# A nanobody against a YCII-related domain-containing protein

The surface covered by this nanobody belongs to a YCII-related domain-containing protein from Emcibacteraceae. It includes a strand running from I61 to I65, with Y9 on another strand and E11 and R14 in a helix. A further helix presents E43, E44, L47 and E51, while loops supply D32, L33 and P56.

Target sequence: MNRYEVAIYNEAVRQAYAEGKKHPNYDKAWGDLRYLEVEAESEEDALRIVEKHHPPRHGFIIGDIMLLKEFID

Starting nanobody: QVQLQESGGGLVQAGGSLRLSCAASGRTSSLRAVGWFRQAPGKEREFVATIILDDGSTYYTDSVKGRFTISRDNAKNTVYLQMNSLKPDDTAVYYCAATHSATYKWNPKEIRIYWGQGTQVTVSS

A model of the two together, with the target as the first chain:
């Protein structure tokens, strides 16, 4: 198990707010970069976990992924 | 890290074809999109095409639609740009790019972009 940091934001939320609107499903804070910590076996697994809850089709954009710590067990 | 290596560039007559390749190595399993950009002398680098790796969706800039096709070989971590009906205006250094997000909007302030070193394409009249 490794610990990863995934930078993420929602482009659809950002665009809605820029147009003076609200997004029907996600609050305004999702329009800004947010950093999620994820425990996973690999970068691919970490992104798969994040994308399950924050799917690209809902406007989520992965900015970067960084390994924070290996072998956290 | 991710390393990208372009190949397949060269000199070709107008109306001709070239196929560019982009081979990815390193930690490639977390990549979600690959694209091609080009830069002509004295101009800014411009978007050409993107392929979204998980579903195969493709996106093109208007000036290449119907002439260029981006594709991939899943088994070899290789992305191709088939360039047909080439015009002198297509002359540029072509760069492969990759990122961790399934996006065709390549905003460098918001996403990490891995770049190749570029391959020259020259189209003579």
């Amino acid at each position: 198990m490794n610990r990863y940091e995934v930078a993420i934001y929602n482009e659809a939320v950002r665009q809605a707010y820029a147009e003076g609107k609200k997004h029907p499903n996600y609050d305004k804070a999702w329009g800004d970069l947010r950093y999620l910590e994820v425990e996973a076996e690999s970068e691919e697994d970490a992104l798969r976990i994040v994308e399950k809850h924050h799917p690209p089709r809902h406007g989520f954009i992965i900015g970067d992924i960084m390994l924070l710590k290996e072998f956290i067990d | 890290q991710v390393q990208l290596q372009e190949s397949g560039g060269g000199l070709v007559q107008a109306g001709g074809s070239l196929r560019l390749s982009c081979a990815a190595s390193g930690r490639t399993s977390s990549l979600r999109a690959v694209g091609w950009f080009r830069q002509a002398p004295g101009k800014e680098r411009e978007f050409v095409a993107t392929i979204i790796l998980d579903d195969g969706s493709t996106y093109y800039t208007d000036s290449v639609k119907g002439r260029f096709t981006i594709s991939r070989d899943n088994a070899k971590n290789t992305v191709y740009l088939q360039m047909n009906s080439l015009k002198p205006d297509d002359t540029a250094v072509y760069y492969c790019a990759a990122t961790h997000s399934a996006t065709y909007k390549w905003n460098p302030k918001e996403i990490r972009i891995y770049w190749g070193q570029g391959t020259q394409v020259t189209v003579s009249s």

Residues are numbered sequentially along each chain, without an antibody numbering scheme, and CDR1, CDR2 and CDR3 are the nanobody's variable loops. Every structure and every gain or loss in binding described here was computed, not measured.

Each round made substitutions in the template, the best design up to that point, and compared the variant with it. The first template was the starting nanobody, which could not be placed on the target with confidence.

## Round 1: R112N

The R112N variant was predicted to bind worse than the template. It replaced a long, positive CDR3 side chain with a short, neutral amide. Neither design had a reliable placement, so no contact could explain the loss.

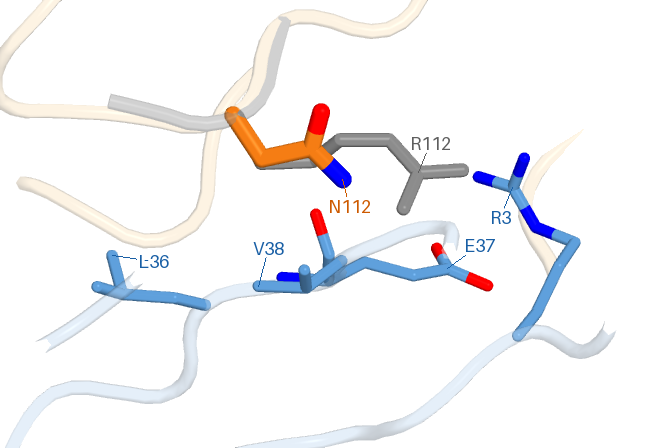
R112N with the binders superimposed, showing the old side chain in gray, the new one in orange and target R3, L36, E37 and V38 in blue. Only one of the repeated predictions is pictured each time, with dashes for its possible hydrogen bonds; only those that persist from model to model count as bonds in the text.

## Round 2: I111F

With I111F, the nanobody scored below the template. This CDR3 position stayed hydrophobic but traded a branched side chain for a larger aromatic ring. The binding arrangement was uncertain before and after, leaving the cause unknown.

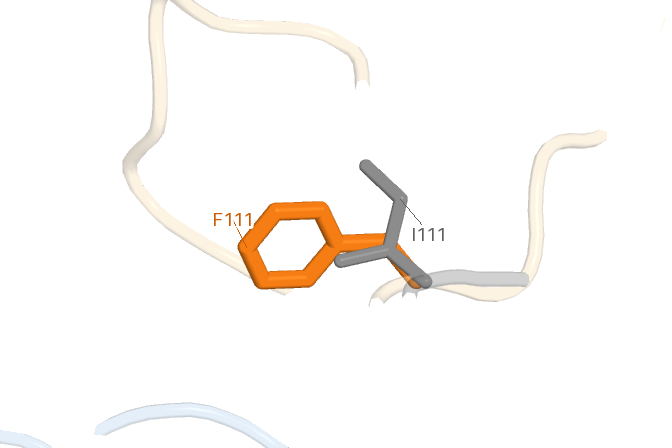
I111F with the binders superimposed and no target residue near enough to be drawn.

## Round 3: S29T and S101M

Together, S29T and S101M were predicted to weaken binding. The first added a methyl group in CDR1, and the second put a long, nonpolar side chain in CDR3. There were still no dependable contacts, and neither substitution could be singled out.

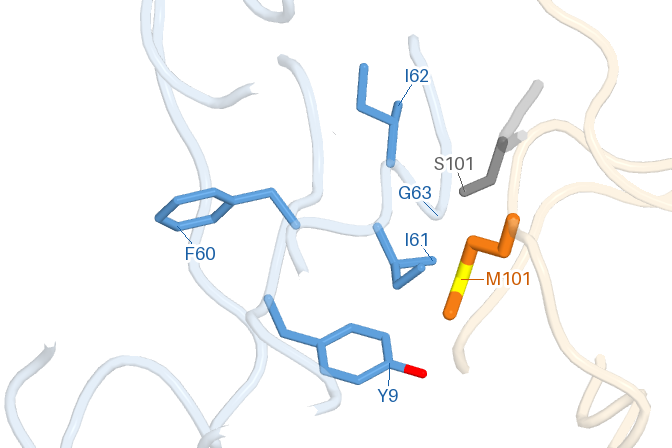
S101M with target Y9 and F60 to G63.

## Round 4: R32I

R32I scored below the template. A positive CDR1 side chain became a hydrophobic one, but with both placements unresolved, the models could not show what the arginine had contributed. The starting nanobody remained the template.

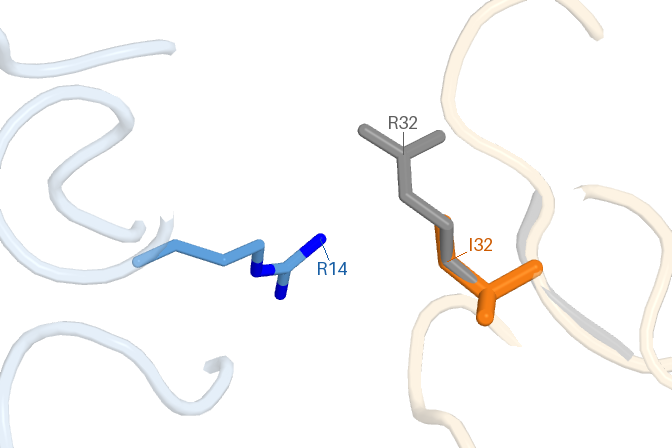
R32I with the binders superimposed, alongside target R14.

## Round 5: S29R and D54I

The variant carrying S29R and D54I was predicted to bind better, and both substitutions were carried forward. The nanobody now had a credible position on the target. In CDR1, R29 lay against target E44 and formed a salt bridge with it, although this also brought it near the like charge of target R48.

In CDR2, I54 made no consistent contact. The new salt bridge may have helped, as may losing the negative charge of D54, but the two effects were not separated.

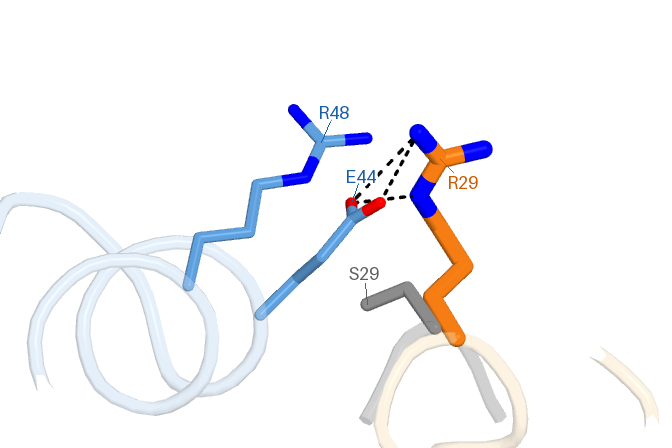
S29R with target E44 and R48.

## Round 6: S101G, K105N and N107Q

Combining S101G, K105N and N107Q in CDR3 gave a design that scored far above the template and replaced it. Binder S101 had rested on target I61 and I62, donating a hydrogen bond to the I62 backbone. G101 instead bonded to I62 backbone to backbone. Glycine has no side chain and may have let the loop settle more closely against the strand.

Binder K105 had lacked a steady partner, whereas N105 lay against target E11 and hydrogen-bonded to it, a natural role for an amide beside a carboxylate. N107 had grazed target Y9 and R14, and Q107 grazed only Y9. Elsewhere, binder I54 gained contact with target P56, and binder T103 with target I61. The improvement belonged to the three substitutions as a group.

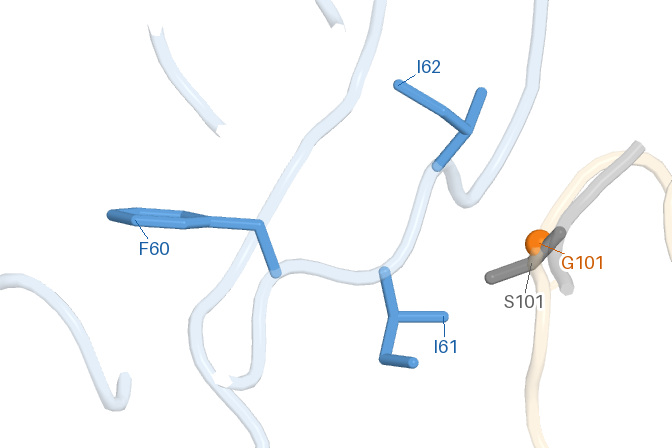
S101G with target F60, I61 and I62.

## Round 7: R32N, T103L and I111R

Predicted binding was far worse with R32N, T103L and I111R. In the template, binder R32 lay along target L47 and formed a salt bridge with E51. In CDR3, T103 hydrogen-bonded to target E11 and touched I61, while I111 covered target G63.

The variant had no reliable placement. It had lost a positive charge at 32 and a hydroxyl at 103, and had put a charge into the snug contact at 111. Any of these could have been responsible.

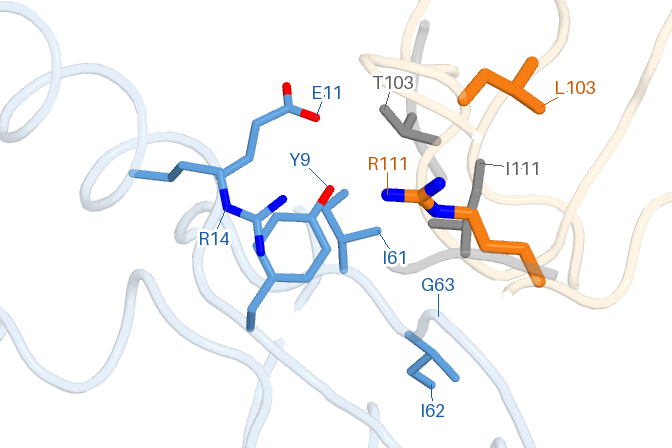
I111R and T103L with target Y9, E11, R14 and I61 to G63.

## Round 8: N105G and R112K

The pair N105G and R112K scored far below the template. Binder N105 had hydrogen-bonded to target E11, and R112 had made a backbone-to-backbone bond with target G63 while resting on D64. The variant could no longer be positioned confidently. Glycine removed the amide that reached E11, but this round could not distinguish that loss from the effect of lysine.

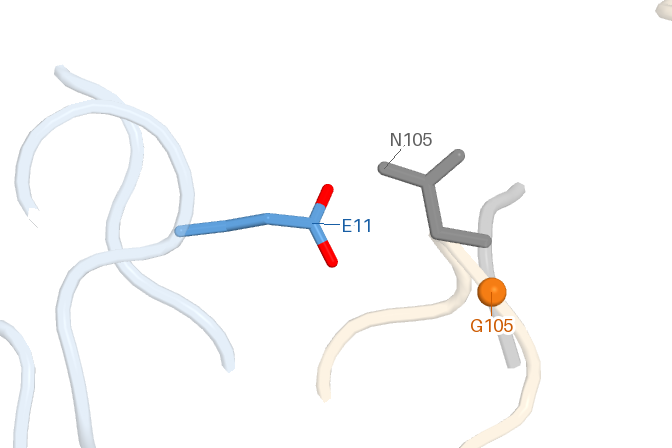
N105G with the binders superimposed, alongside target E11.

## Round 9: R32Y and N105Y

Introducing R32Y and N105Y led to far worse predicted binding. The replaced residues had each engaged a target glutamate, R32 through a salt bridge to E51 and N105 through a hydrogen bond to E11. Tyrosine can donate a hydrogen bond, but it lacks arginine's charge and is much bulkier than asparagine. Either mismatch might explain why the variant found no convincing placement.

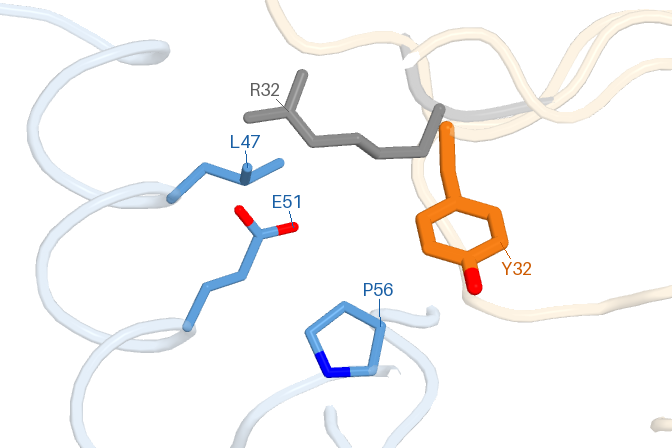
R32Y with the binders superimposed, alongside target L47, E51 and P56.

## Round 10: R112K

On its own, R112K scored far below the template. Like arginine, K112 kept the backbone bond to target G63 and the contact with D64. Binder P108 even gained contact with target Y9, and binder I111 with target I61.

The contacts therefore did not explain the drop. Arginine's broad, flat guanidinium group may have suited the area around D64 better than lysine's amine. Keeping the charge was not enough, and this substitution could have accounted for much of the loss in round 8.

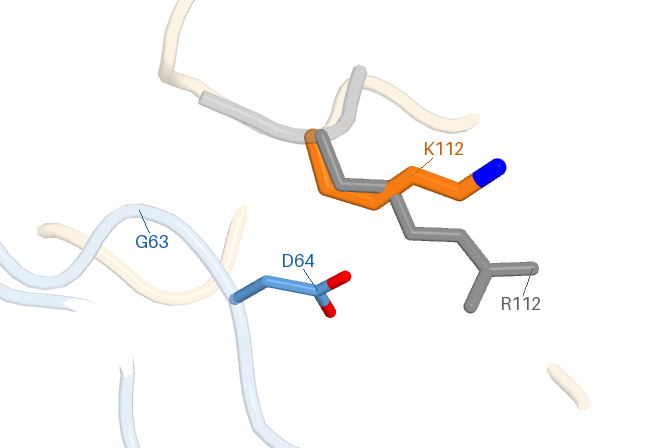
R112K with target G63 and D64.

## Round 11: R29S

Restoring the original serine with R29S left predicted binding about the same, and the template kept R29. In this template, arginine leaned on target E44 without the salt bridge seen earlier. Serine also touched E44 and added a hydrogen bond. A small polar side chain apparently served as well as a long positive one, which cautions against crediting round 5 to the salt bridge alone.

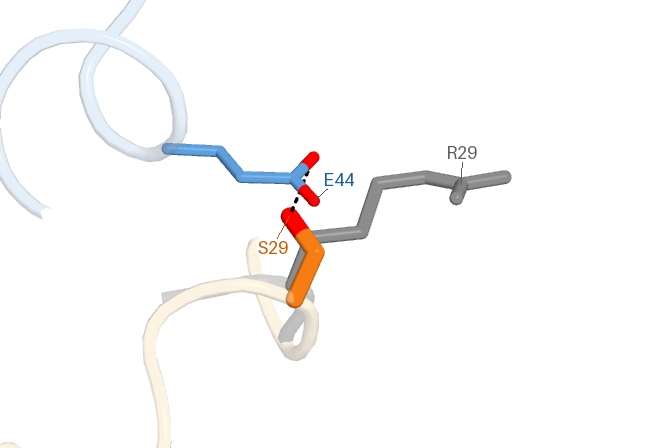
R29S with target E44.

## Round 12: R32G

R32G was predicted to bind far worse. It removed the side chain that had lain across target L47 and paired with E51, and the nanobody's placement became uncertain. Arginine seems suited to this helix because its hydrocarbon stem can cover the leucine while its charged tip reaches the glutamate. Glycine could do neither and may also have loosened CDR1. Here the loss was attributable to position 32 alone.

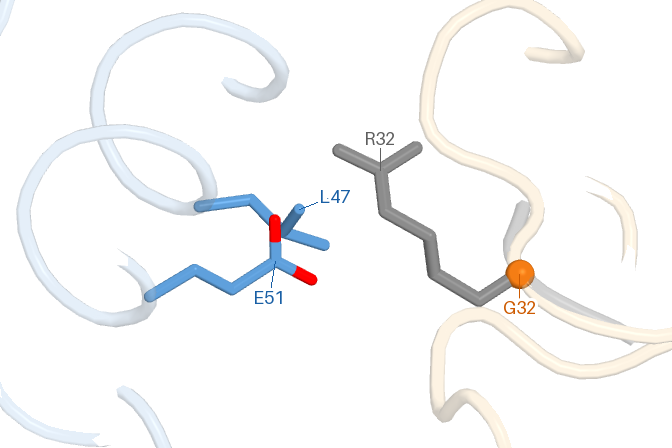
R32G with the binders superimposed, alongside target L47 and E51.

## Round 13: E110Y

The E110Y variant scored above the template and took its place. In CDR3, E110 had contacted target Y9, R14 and L33, forming a salt bridge with R14. Tyrosine gave up that bridge but kept all those neighbours and also reached target D32. Binder I54 lost its contact with target P56.

The broad ring probably fitted the aromatic and aliphatic surfaces of this patch better, and removing a negative charge near D32 may have helped. A salt bridge need not be the most favorable use of a position.

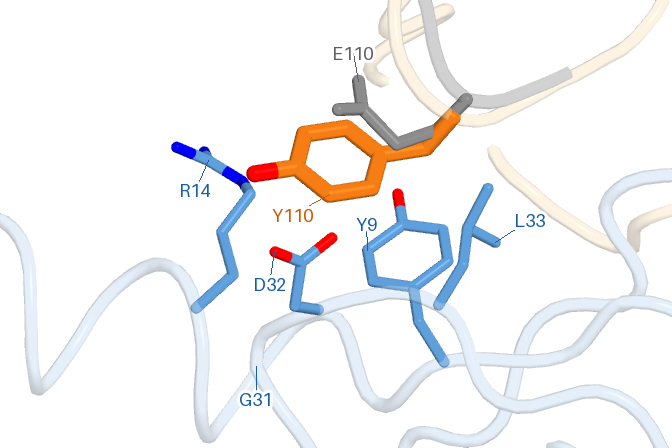
E110Y with target Y9, R14, G31, D32 and L33.

## Round 14: Y110I and Y114A

With Y110I and Y114A, the design was predicted to bind far worse. Binder Y110 had spread across target Y9, R14, D32 and L33, whereas Y114, also in CDR3, had only brushed target D64. No trustworthy arrangement emerged for the variant. Isoleucine may have been too small to replace the ring, although losing Y114 could also have disturbed the loop's shape.

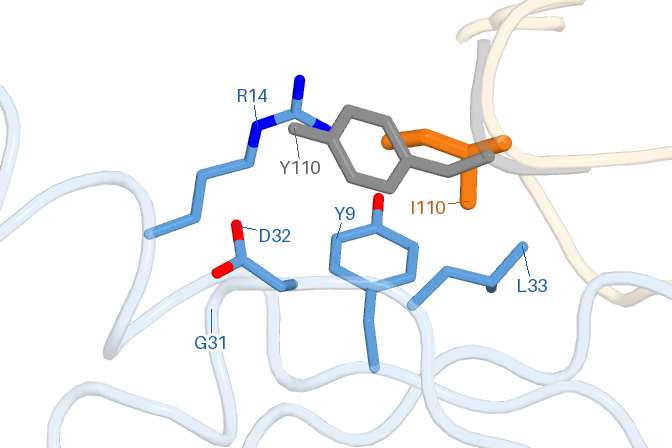
Y110I with target Y9, R14, G31, D32 and L33.

## Round 15: G101Y

G101Y scored far below the template. Glycine had bonded through its backbone to target I62, and with tyrosine the complex was no longer confidently modelled. A ring probably could not fit where the two backbones approached, or the loop needed glycine's flexibility. Either reading agreed with the earlier serine and methionine results, though those rounds involved other substitutions too.

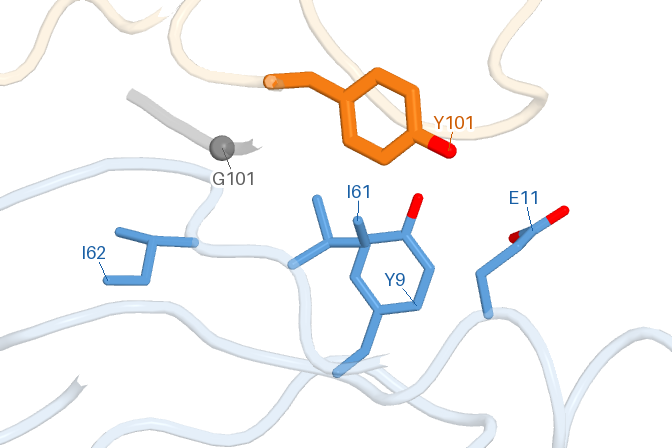
G101Y with target Y9, E11, I61 and I62.

## Round 16: R32E, Y110S and I111L

The combination of R32E, Y110S and I111L was predicted to bind far worse. Glutamate put a negative charge where binder R32 had paired with target E51. Serine removed the ring that covered the patch around target Y9 and R14, and leucine reshaped the side chain over target G63. The variant lacked a dependable placement, and the cost could not be divided among the three.

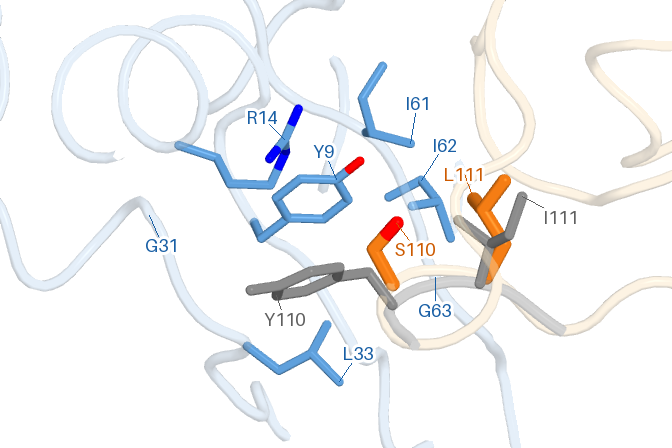
Y110S and I111L with the binders superimposed, alongside target Y9, R14, L33 and I61 to G63.

## Round 17: T103S

T103S scored far below the template, despite removing only a methyl group. Binder T103 had rested against target I61, and the serine variant could not be placed reliably. The methyl may have supplied a close hydrophobic fit, or threonine's branching may have steadied CDR3. Leucine had also appeared here in a losing variant, so the site may favor threonine's particular shape.

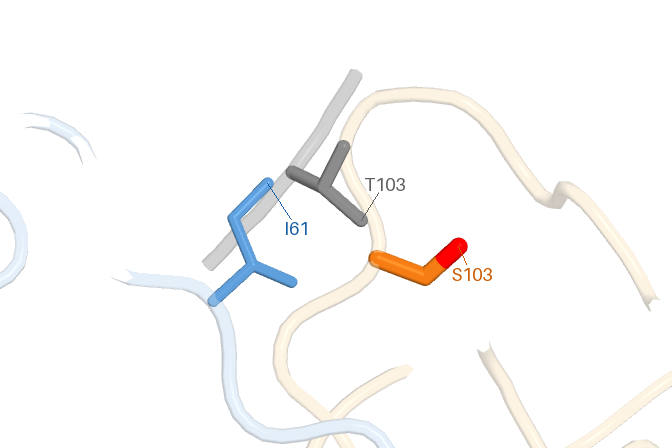
T103S with target I61.

## Round 18: R29K and S30Y

Far worse binding was predicted for R29K with S30Y. In this template, binder R29 formed a salt bridge with target E44, while its CDR1 neighbour S30 hydrogen-bonded to target E43 and fitted against E43 and L47. The variant's placement was uncertain. Since position 29 had tolerated serine earlier, crowding by tyrosine at 30 seemed the likelier cause, but neither substitution was tested alone.

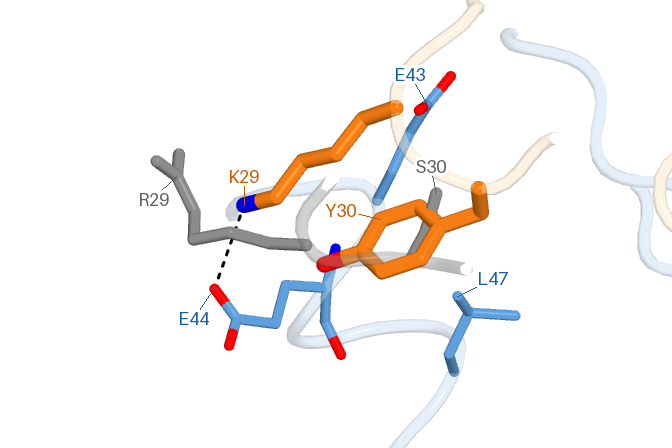
S30Y and R29K with target E43, E44 and L47.

## The final design

The best design overall came from round 13 and carried S29R, D54I, S101G, K105N, N107Q and E110Y. It was predicted to bind far better than the starting nanobody, with a confidently modelled interface.

Final nanobody: QVQLQESGGGLVQAGGSLRLSCAASGRTRSLRAVGWFRQAPGKEREFVATIILIDGSTYYTDSVKGRFTISRDNAKNTVYLQMNSLKPDDTAVYYCAATHGATYNWQPKYIRIYWGQGTQVTVSS

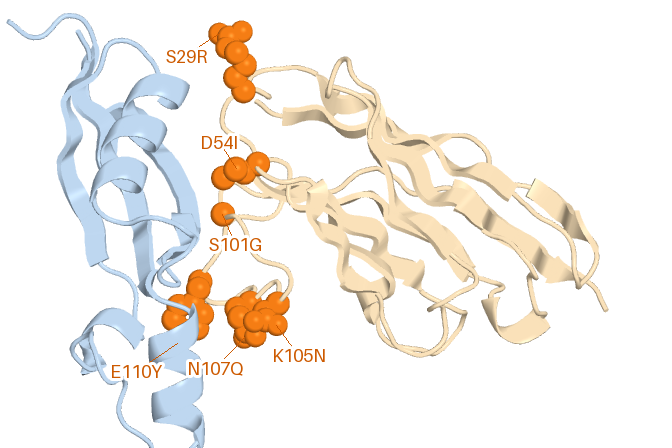
The final complex, with the target in pale blue, the binder in pale orange and side chains that differ from the start as orange spheres.

## What this target wants from a binder

The predictions favored a CDR3 that met the target strand backbone to backbone, through binder G101 at I62 and binder R112 at G63. They supported glycine at 101, arginine at 112 and threonine at 103 against target I61. Binder H100 added contact with target I62 and I65, A102 with P56 and I111 with G63, though their individual contributions were not established.

Beside the strand, the models favored tyrosine at 110 over target Y9, R14, D32 and L33. Binder N105 offered an amide to target E11, and Q107 rested on target R14, but both were supported only as part of a group.

On the acidic helix, the predictions favored arginine at 32, spanning target L47 and E51. A small hydrogen-bonding residue at 30 appeared to suit target E43, while position 29 accepted arginine or serine beside target E44.

The predictions argued against bulk at 101 and probably at 30, and against stripping the side chain from 32 or the ring from 110. Even the conservative substitutions R112K and T103S carried large predicted penalties, so similar chemistry was no guarantee of a similar fit.